# Predicted effects of nanobody mutations at a FlbT interface

The target was the flagellum biosynthesis repressor protein FlbT from Alphaproteobacteria, possibly a single domain of it. The binder was a nanobody (VHH). No binding was measured here: every structure and every outcome described is computed.

Target sequence: MALKLSLKPGEKFVVNGAVIANGDRRSSLVIQNKVSILREKDIMRQEDVNTPARRIYFPIMLCYLDPDSRAKYIEEFMTRMTEFMSVVEDPEAKARCIEISADVMNSNYYRALMTCKKLFDYEKKRLEYVP

Starting nanobody sequence: QVQLQESGGGLVQAGGSLRLSCAASGSILVIFKMGWYRQAPGKQRELVAAISATGSPTYANSVKGRFTISRDNAANTVYLQMNSLKPEDTAVYYCNVRPLTRALEFDHYWGQGTQVTVSS

Computed backbone of the complex, before any changes:
Amino acid sequence: MALKLSLKPGEKFVVNGAVIANGDRRSSLVIQNKVSILREKDIMRQEDVNTPARRIYFPIMLCYLDPDSRAKYIEEFMTRMTEFMSVVEDPEAKARCIEISADVMNSNYYRALMTCKKLFDYEKKRLEYVP
Amino acid sequence: QVQLQESGGGLVQAGGSLRLSCAASGSILVIFKMGWYRQAPGKQRELVAAISATGSPTYANSVKGRFTISRDNAANTVYLQMNSLKPEDTAVYYCNVRPLTRALEFDHYWGQGTQVTVSS
Repeated sequence: MALKLSLKPGEKFVVNGAVIANGDRRSSLVIQNKVSILREKDIMRQEDVNTPARRIYFPIMLCYLDPDSRAKYIEEFMTRMTEFMSVVEDPEAKARCIEISADVMNSNYYRALMTCKKLFDYEKKRLEYVP
Repeated sequence: QVQLQESGGGLVQAGGSLRLSCAASGSILVIFKMGWYRQAPGKQRELVAAISATGSPTYANSVKGRFTISRDNAANTVYLQMNSLKPEDTAVYYCNVRPLTRALEFDHYWGQGTQVTVSS
């Protein structure tokens, strides 16, 4: 399974603990094996962990970035996901929670994070709804 | 660059309490682990307590039940509440943090150390 990665000048990403910086020109990389890749924009700052969906995202991100403590991050993930699912009624949001959980269990952290970003949109819509 | 500011050490009677703090500043995205090590004269530096980015603490057996570690993520500050202090707790205590910086650098940073002295 190949992953095509389009990079802006100077753009950085993390793969398997290595930080790779693109040079001065836009470039395109094809990664021929399935790997977990985080771009700088995907790294959530500690102070921004301030919504239920972000509390799910953050431990998944930590599983990738700090594998030595992965077991503890999985425990945190389970706690935050359980809390989130206990109040979610929307069937589509529940289906995404199930997808995220399956991906975390299979160590597919990048895909779990991308699906988790769709929960951010769900939360934004719900917070903007005023009867 | 990350800078550490330690405070809270000093001299205390056995059975007393002290609270150490360590504030990290700089271009920090996340701090994976914050903690305290100590080194008594003639001994190796040893882990006292550490706390993960999600708040999970770890304690050396010699301090369990007496010391409590916590962190304030908004302030990037770690605290060590030391109760029921014993003379064998006398050491220089060093803050240690492991951040990811905005330059996407993984590194370890150490404080300069603060003396804790417990008299009998």

Residues are numbered sequentially along each chain, not by an antibody scheme.

In the starting model, all three CDRs met the target. In CDR1, Leu29 lay against target Ile43 and Arg45 and shared a backbone-to-backbone hydrogen bond with target Gln46, Val30 met target Phe58, and Phe32 covered target Leu62, Leu65 and Asp66. In CDR2, Ala53 sat on target Phe58 and Leu62 while its backbone hydrogen-bonded to target Gln46. Nearby, Thr54 lay against target Tyr73 and Glu76, Ser56 contacted target Lys72, and Thr58 hydrogen-bonded to that lysine. In CDR3, Arg98 formed a salt bridge with target Asp66, Leu100 touched target Ile43, and Leu104 rested on target Lys12 and Val19. The backbone of Ala103 hydrogen-bonded to target Lys12, and Arg102 sat near target Arg45, which has the same charge. Framework residue Asn73 touched target Gln46.

The starting design served as the first reference.

## 1. p.Thr54Val

The CDR2 mutation p.Thr54Val gave a better predicted binder than the starting design, and the mutant became the reference. Both side chains contacted target Tyr73 and Glu76, so the list of neighbors did not change. Valine replaces threonine's hydroxyl with a methyl group at almost the same size, which probably suited the nonpolar part of this surface better.

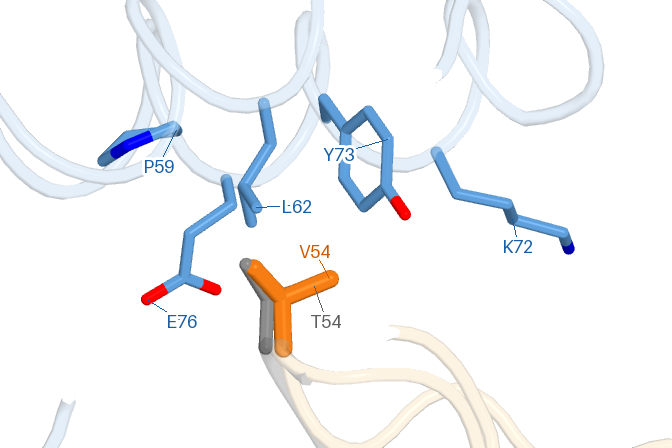
Close-up of p.Thr54Val, with the old side chain in gray, the new one in orange, and target residues Pro59, Leu62, Lys72, Tyr73 and Glu76 in blue. These views use one predicted model apiece and draw its polar contacts as dashes; the text goes by what most predictions agree on, which may be fewer bonds.

## 2. p.Ala53Leu, p.Val54Gln and p.Phe106His

This mutant combined p.Ala53Leu and p.Val54Gln in CDR2 with p.Phe106His in CDR3. The combination was predicted to be strongly deleterious, and the reference stayed as it was. Before the change, Ala53 lay on target Phe58 and Leu62, Val54 on Tyr73 and Glu76, and Phe106 only grazed Val14, Gly17 and Leu65. The mutant's binding mode could not be modelled reliably, so its new contacts cannot be read. Added bulk at 53 and added polarity at 54 and 106 are all possible causes, and the model did not separate them.

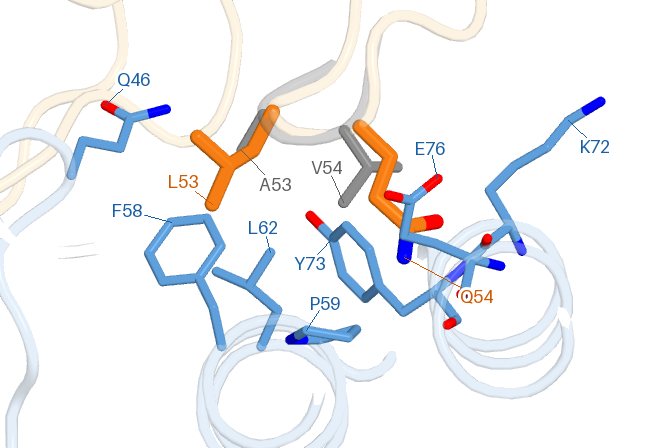
Close-up of p.Val54Gln and p.Ala53Leu, laid onto the earlier design's pose, with target residues Gln46, Phe58, Pro59, Leu62, Lys72, Tyr73 and Glu76.

## 3. p.Lys33Gly

In CDR1, p.Lys33Gly was predicted to be neutral, and the reference was retained. Neither Lys33 nor Gly33 held a steady contact with the target, which fits the lack of effect. A hydrogen bond from framework Arg71 to target Gln46 disappeared in the mutant model, apparently at little predicted cost.

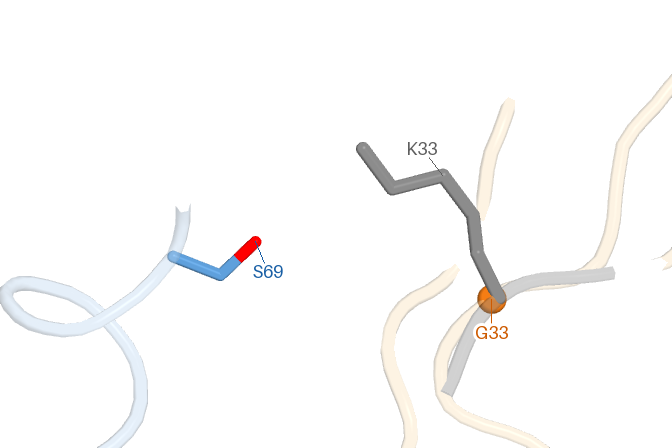
Close-up of p.Lys33Gly, with target residue Ser69.

## 4. p.Arg102Ser

The CDR3 mutation p.Arg102Ser left predicted affinity about the same, so the reference did not change. Arg102 had been close to target Arg45, a pairing of like charges. Ser102 removed that repulsion but made only slight contact with target Glu40 and Arg45. Losing an unfavorable neighbor without gaining a firm contact may explain the flat result.

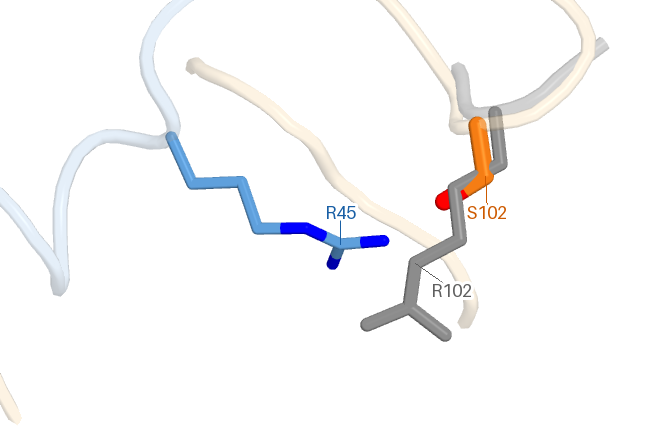
Close-up of p.Arg102Ser, with target residue Arg45.

## 5. p.Arg102Ser, p.Glu105Gly and p.Phe106Ile

Here p.Arg102Ser was combined with two further CDR3 mutations, p.Glu105Gly and p.Phe106Ile. The triple mutant was predicted to strengthen binding and became the new reference. The backbone of Ser102 now hydrogen-bonded to target Lys12. Ile106 lay against target Gly17 and formed a backbone-to-backbone hydrogen bond with it, where Phe106 had made only glancing contacts. Leu100 gained target Val14, while Leu104 lost Lys12 and Val19, and Leu29 lost its backbone bond to Gln46. Because p.Arg102Ser alone had been neutral, the gain probably required one or both of the other mutations; which one is unresolved.

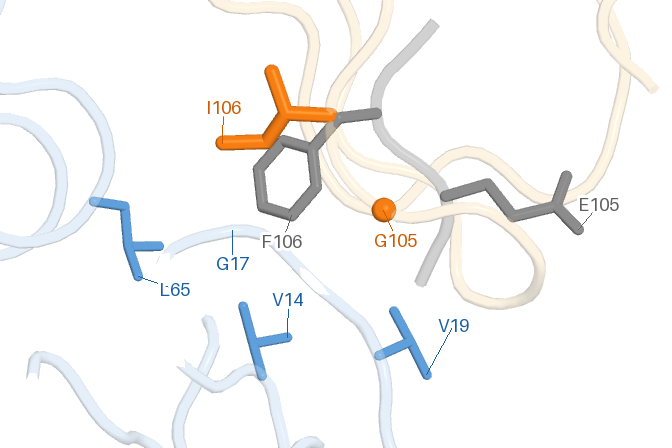
Close-up of p.Phe106Ile and p.Glu105Gly, with target residues Val14, Gly17, Val19 and Leu65.

## 6. p.Phe32Leu, p.Ser102Lys and p.Ile106Phe

The mutant carried p.Phe32Leu in CDR1 with p.Ser102Lys and p.Ile106Phe in CDR3. It was a poorer predicted binder, and the reference stood. Leu32 kept target Asp66 but lost Leu62 and Leu65, as might be expected of a smaller, non-aromatic side chain. Lys102 exchanged the backbone bond to target Lys12 for one to Gly17, and Phe106 held no steady contact. Leu100 and Thr101 picked up target Leu65 and Val19, respectively, but Val30 lost Phe58. The separate contributions are unknown.

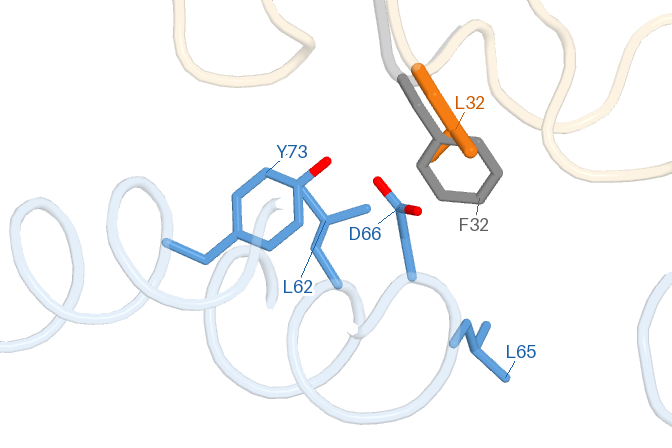
Close-up of p.Phe32Leu, with target residues Leu62, Leu65, Asp66 and Tyr73.

## 7. p.Phe32Leu, p.Ala53Gly and p.Gly105Asp

With p.Phe32Leu, p.Ala53Gly and p.Gly105Asp together, predicted affinity fell sharply; the reference was kept. Leu32 again touched only target Asp66. Gly53 kept its backbone hydrogen bond to target Gln46 but, having no side chain, no longer covered Phe58 and Leu62. Asp105 made no steady contact, and the CDR3 bonds from Ser102 to Lys12 and from Ile106 to Gly17 were gone. Loss of nonpolar cover in CDR1 and CDR2 probably contributed, though no single mutation can be blamed.

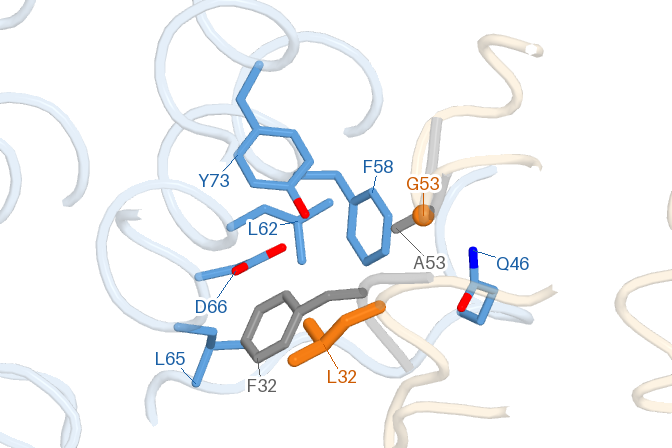
Close-up of p.Phe32Leu and p.Ala53Gly, with target residues Gln46, Phe58, Leu62, Leu65, Asp66 and Tyr73.

## 8. p.Phe32Trp

Tested alone, p.Phe32Trp was predicted to weaken binding severely, and the reference remained in place. Phe32 had covered target Leu62, Leu65 and Asp66. No trustworthy placement was obtained for the tryptophan mutant, so its contacts cannot be described. Tryptophan is also aromatic but larger, which suggests that the space around position 32 was limited.

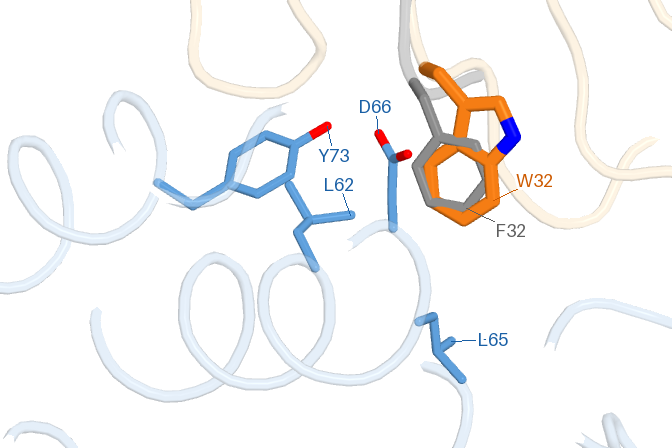
Close-up of p.Phe32Trp, with target residues Leu62, Leu65, Asp66 and Tyr73.

## 9. p.Leu29Asp, p.Ser56Pro and p.Ser102Phe

One mutation fell in each CDR: p.Leu29Asp, p.Ser56Pro and p.Ser102Phe. Together they were predicted to be deleterious, and the reference was unchanged. Asp29 gave up Leu29's contacts with target Glu40 and Ile43 for a salt bridge with Arg45. Pro56 made a backbone hydrogen bond to target Lys72. Phe102 spread over Lys12, Val14, Val19, Glu40 and Ile43, but the backbone bond to Lys12 was lost, as was Val30's contact with Phe58. With so many contacts gained, the model does not clearly explain the decline.

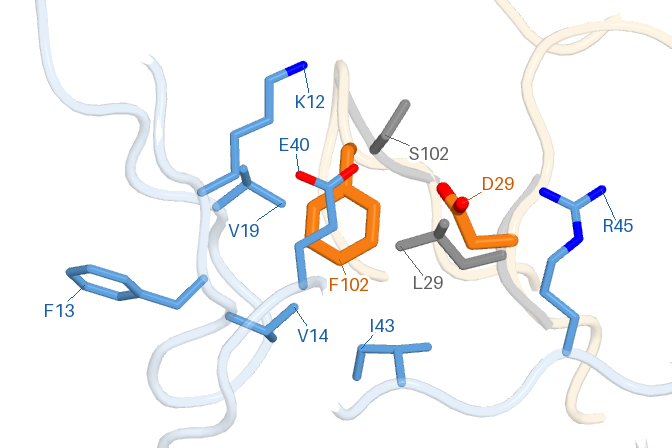
Close-up of p.Ser102Phe and p.Leu29Asp, with target residues Lys12, Phe13, Val14, Val19, Glu40, Ile43 and Arg45.

## 10. p.Ser56Pro, p.Thr58Ser and p.Arg98Ser

Combining p.Ser56Pro and p.Thr58Ser in CDR2 with p.Arg98Ser in CDR3 was predicted to be neutral overall, and the reference was not replaced. Pro56 kept only a slight contact with target Lys72, Ser58 kept none, and Ser98 could not maintain Arg98's salt bridge with Asp66. Meanwhile, Ser52 reached Lys72, and Val54 reached Phe58 and Leu62. These gains may have offset the lost charge pair.

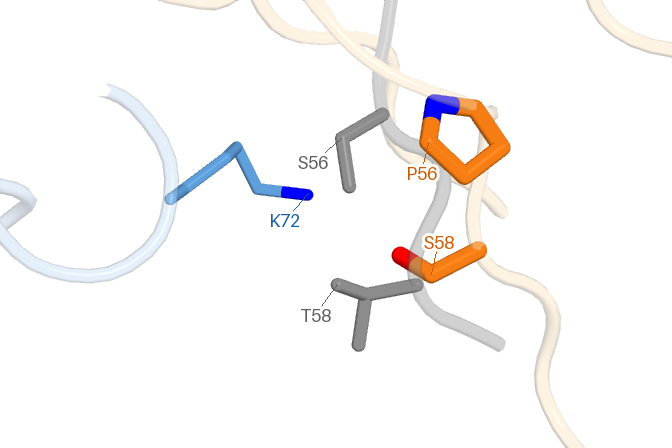
Close-up of p.Ser56Pro and p.Thr58Ser, with target residue Lys72.

## 11. p.Leu29Phe, p.Lys33Arg and p.Val54Ala

The mutations p.Leu29Phe and p.Lys33Arg in CDR1 were joined by p.Val54Ala in CDR2. This mutant was a far poorer predicted binder, leaving the reference in place. Phe29 actually gained contacts, touching target Arg45 as well as Glu40 and Ile43 and bonding through its backbone to Gln46. Arg33 had no steady contact. The smaller Ala54 kept target Tyr73 but lost Glu76, and Ala53 came away from Phe58. Weaker CDR2 contact is a plausible part of the loss, but the three effects could not be separated.

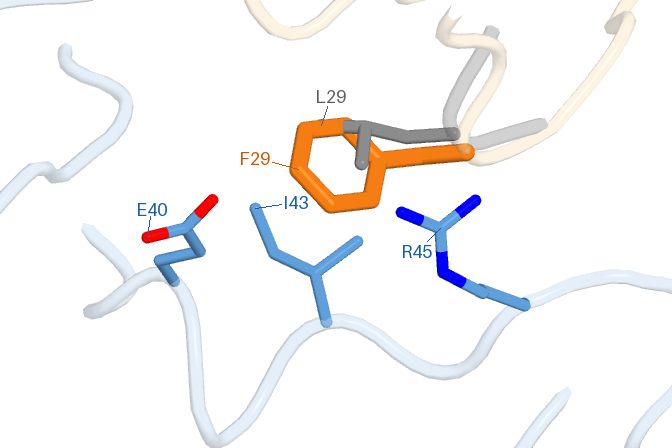
Close-up of p.Leu29Phe, with target residues Glu40, Ile43 and Arg45.

## 12. p.Val54Ala

On its own, p.Val54Ala was predicted to destabilize the complex, and the reference held. Ala54 still met target Tyr73 and Glu76, though the backbone hydrogen bond from Ser102 to target Lys12 disappeared. Alanine is nonpolar like valine but smaller, so it probably filled this site less well. The drop was smaller than in the preceding mutant, which suggests that p.Leu29Phe, p.Lys33Arg or both had added to that loss.

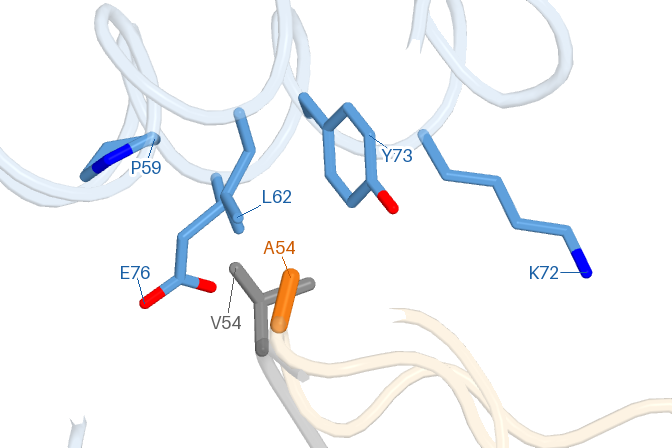
Close-up of p.Val54Ala, with target residues Pro59, Leu62, Lys72, Tyr73 and Glu76.

## 13. p.Leu29Thr, p.Lys33Tyr and p.Ser56Asp

Predicted affinity fell for the mutant carrying p.Leu29Thr, p.Lys33Tyr and p.Ser56Asp, so the reference was retained. Thr29 kept target Ile43 but lost Glu40, and Tyr33 made no steady contact. Asp56 formed a salt bridge with target Lys72 but also lay near Glu75, whose like charge may have reduced the benefit. The backbone bond from Ser102 to Lys12 was lost too. No one mutation could be held responsible.

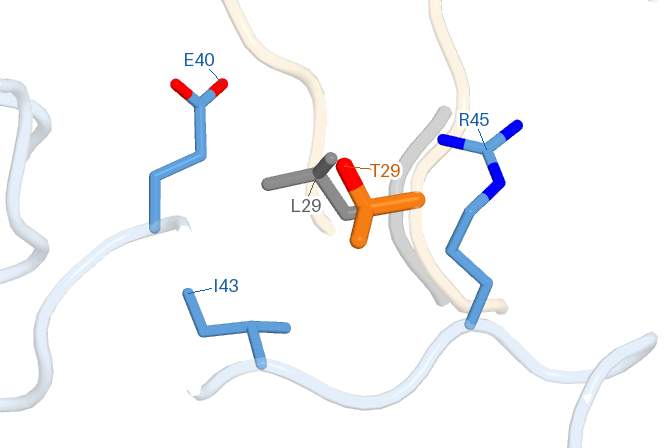
Close-up of p.Leu29Thr, with target residues Glu40, Ile43 and Arg45.

## 14. p.Leu29Met, p.Phe32Arg and p.Ser56Lys

The combination of p.Leu29Met, p.Phe32Arg and p.Ser56Lys was predicted to weaken binding greatly; the reference stayed. The whole binding pose shifted. Met29 kept only target Ile43, and Arg32 paired with Asp66 but lost Leu62 and Leu65, while Arg98 lost its own salt bridge with Asp66. Lys56 left target Lys72, as like charges would favor, and only brushed Glu76. Placing a charge where an aromatic ring had covered leucines was probably unfavorable, although the other changes confound this reading.

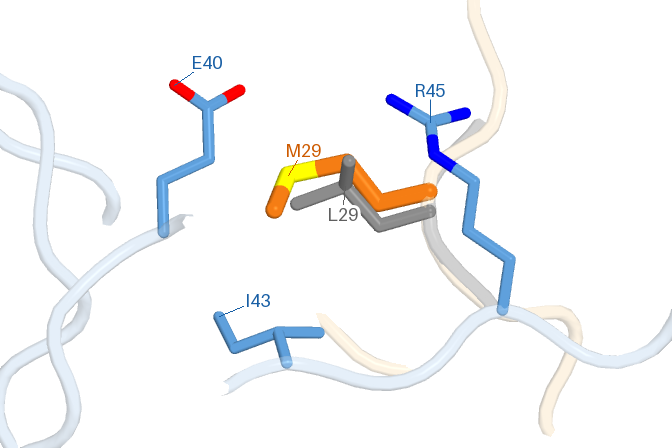
Close-up of p.Leu29Met, with target residues Glu40, Ile43 and Arg45.

## 15. p.Thr58Asp, p.Arg98Lys and p.Ala103Ser

The mutant with p.Thr58Asp in CDR2 and p.Arg98Lys and p.Ala103Ser in CDR3 was predicted to be beneficial and became the reference. Asp58 formed a salt bridge with target Lys72, where Thr58 had made only slight contact. Lys98 preserved the positive charge and paired with target Asp68 as well as Asp66. Ser103, like Ala103, barely met Val19. The added charge pairing probably helped, but the share due to each mutation is unknown.

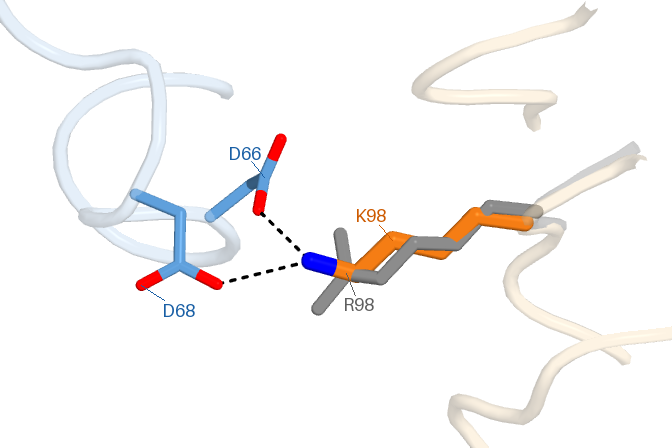
Close-up of p.Arg98Lys, with target residues Asp66 and Asp68.

## 16. p.Asp58Glu

At the same CDR2 position, p.Asp58Glu was predicted to be neutral, and the reference was kept. Glu58 maintained the salt bridge with target Lys72. The two acids differ by only one methylene group, so the negative charge probably mattered more than the exact length.

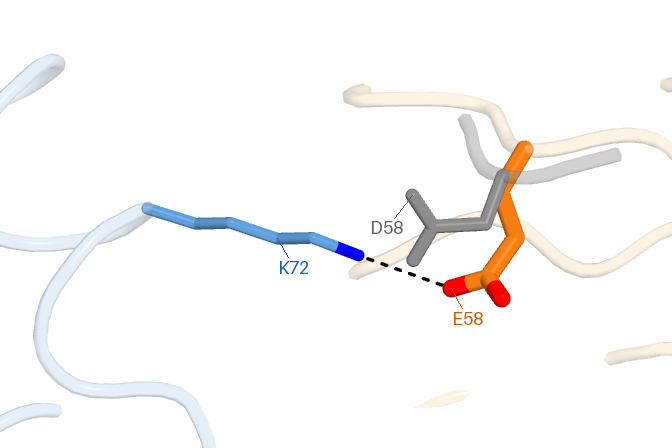
Close-up of p.Asp58Glu, with target residue Lys72.

## Final design and lessons

The best design was the reference established by p.Thr58Asp, p.Arg98Lys and p.Ala103Ser, which also carried Val54, Ser102, Gly105 and Ile106. It was a far better predicted binder than the starting design, and its interface was modelled with confidence.

Final nanobody sequence: QVQLQESGGGLVQAGGSLRLSCAASGSILVIFKMGWYRQAPGKQRELVAAISAVGSPDYANSVKGRFTISRDNAANTVYLQMNSLKPEDTAVYYCNVKPLTSSLGIDHYWGQGTQVTVSS

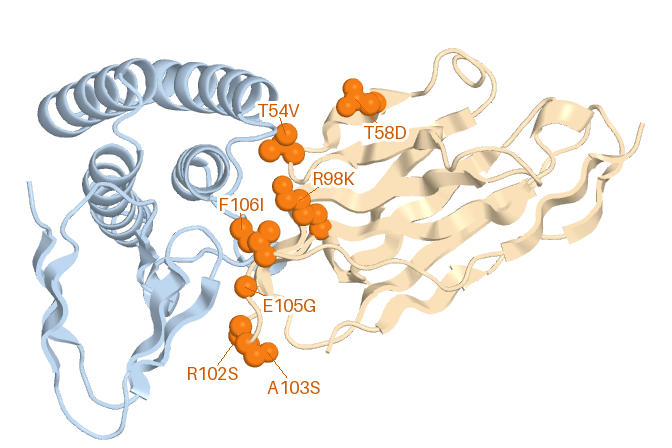
The whole final complex, with the target in pale blue, the binder in pale orange, and side chains that differ from the starting design as orange spheres.

The predictions favored a nonpolar center flanked by matched charges. At position 32, phenylalanine over target Leu62, Leu65 and Asp66 was preferred: tryptophan alone was strongly unfavorable, and leucine and arginine appeared only in losing combinations. At position 54, the evidence was clearest for valine, which surpassed both threonine and alanine in single mutants. Alanine at 53 suited the surface of target Phe58 and Leu62; leucine and glycine there both belonged to much poorer mutants, but never alone.

Leucine at 29, beside target Ile43, was also the safest choice, since every mutant replacing it was worse, always alongside other changes. At the edges, an acid at 58 facing target Lys72 and a lysine at 98 facing Asp66 and Asp68 were favored, with the caveat that they arrived together. The loss of the charge at 98 was tolerated in one combination, so that salt bridge was not shown to be essential.

In CDR3, Ser102, Gly105 and Ile106 worked as a set near target Lys12 and Gly17, and their individual shares remain open. Position 33 tolerated glycine and offered little contact to build on. The predictions advise against oversized or charged side chains at 32, shrinking or adding polarity at 54, and lysine at 56 near target Lys72, though the last was seen only in combination.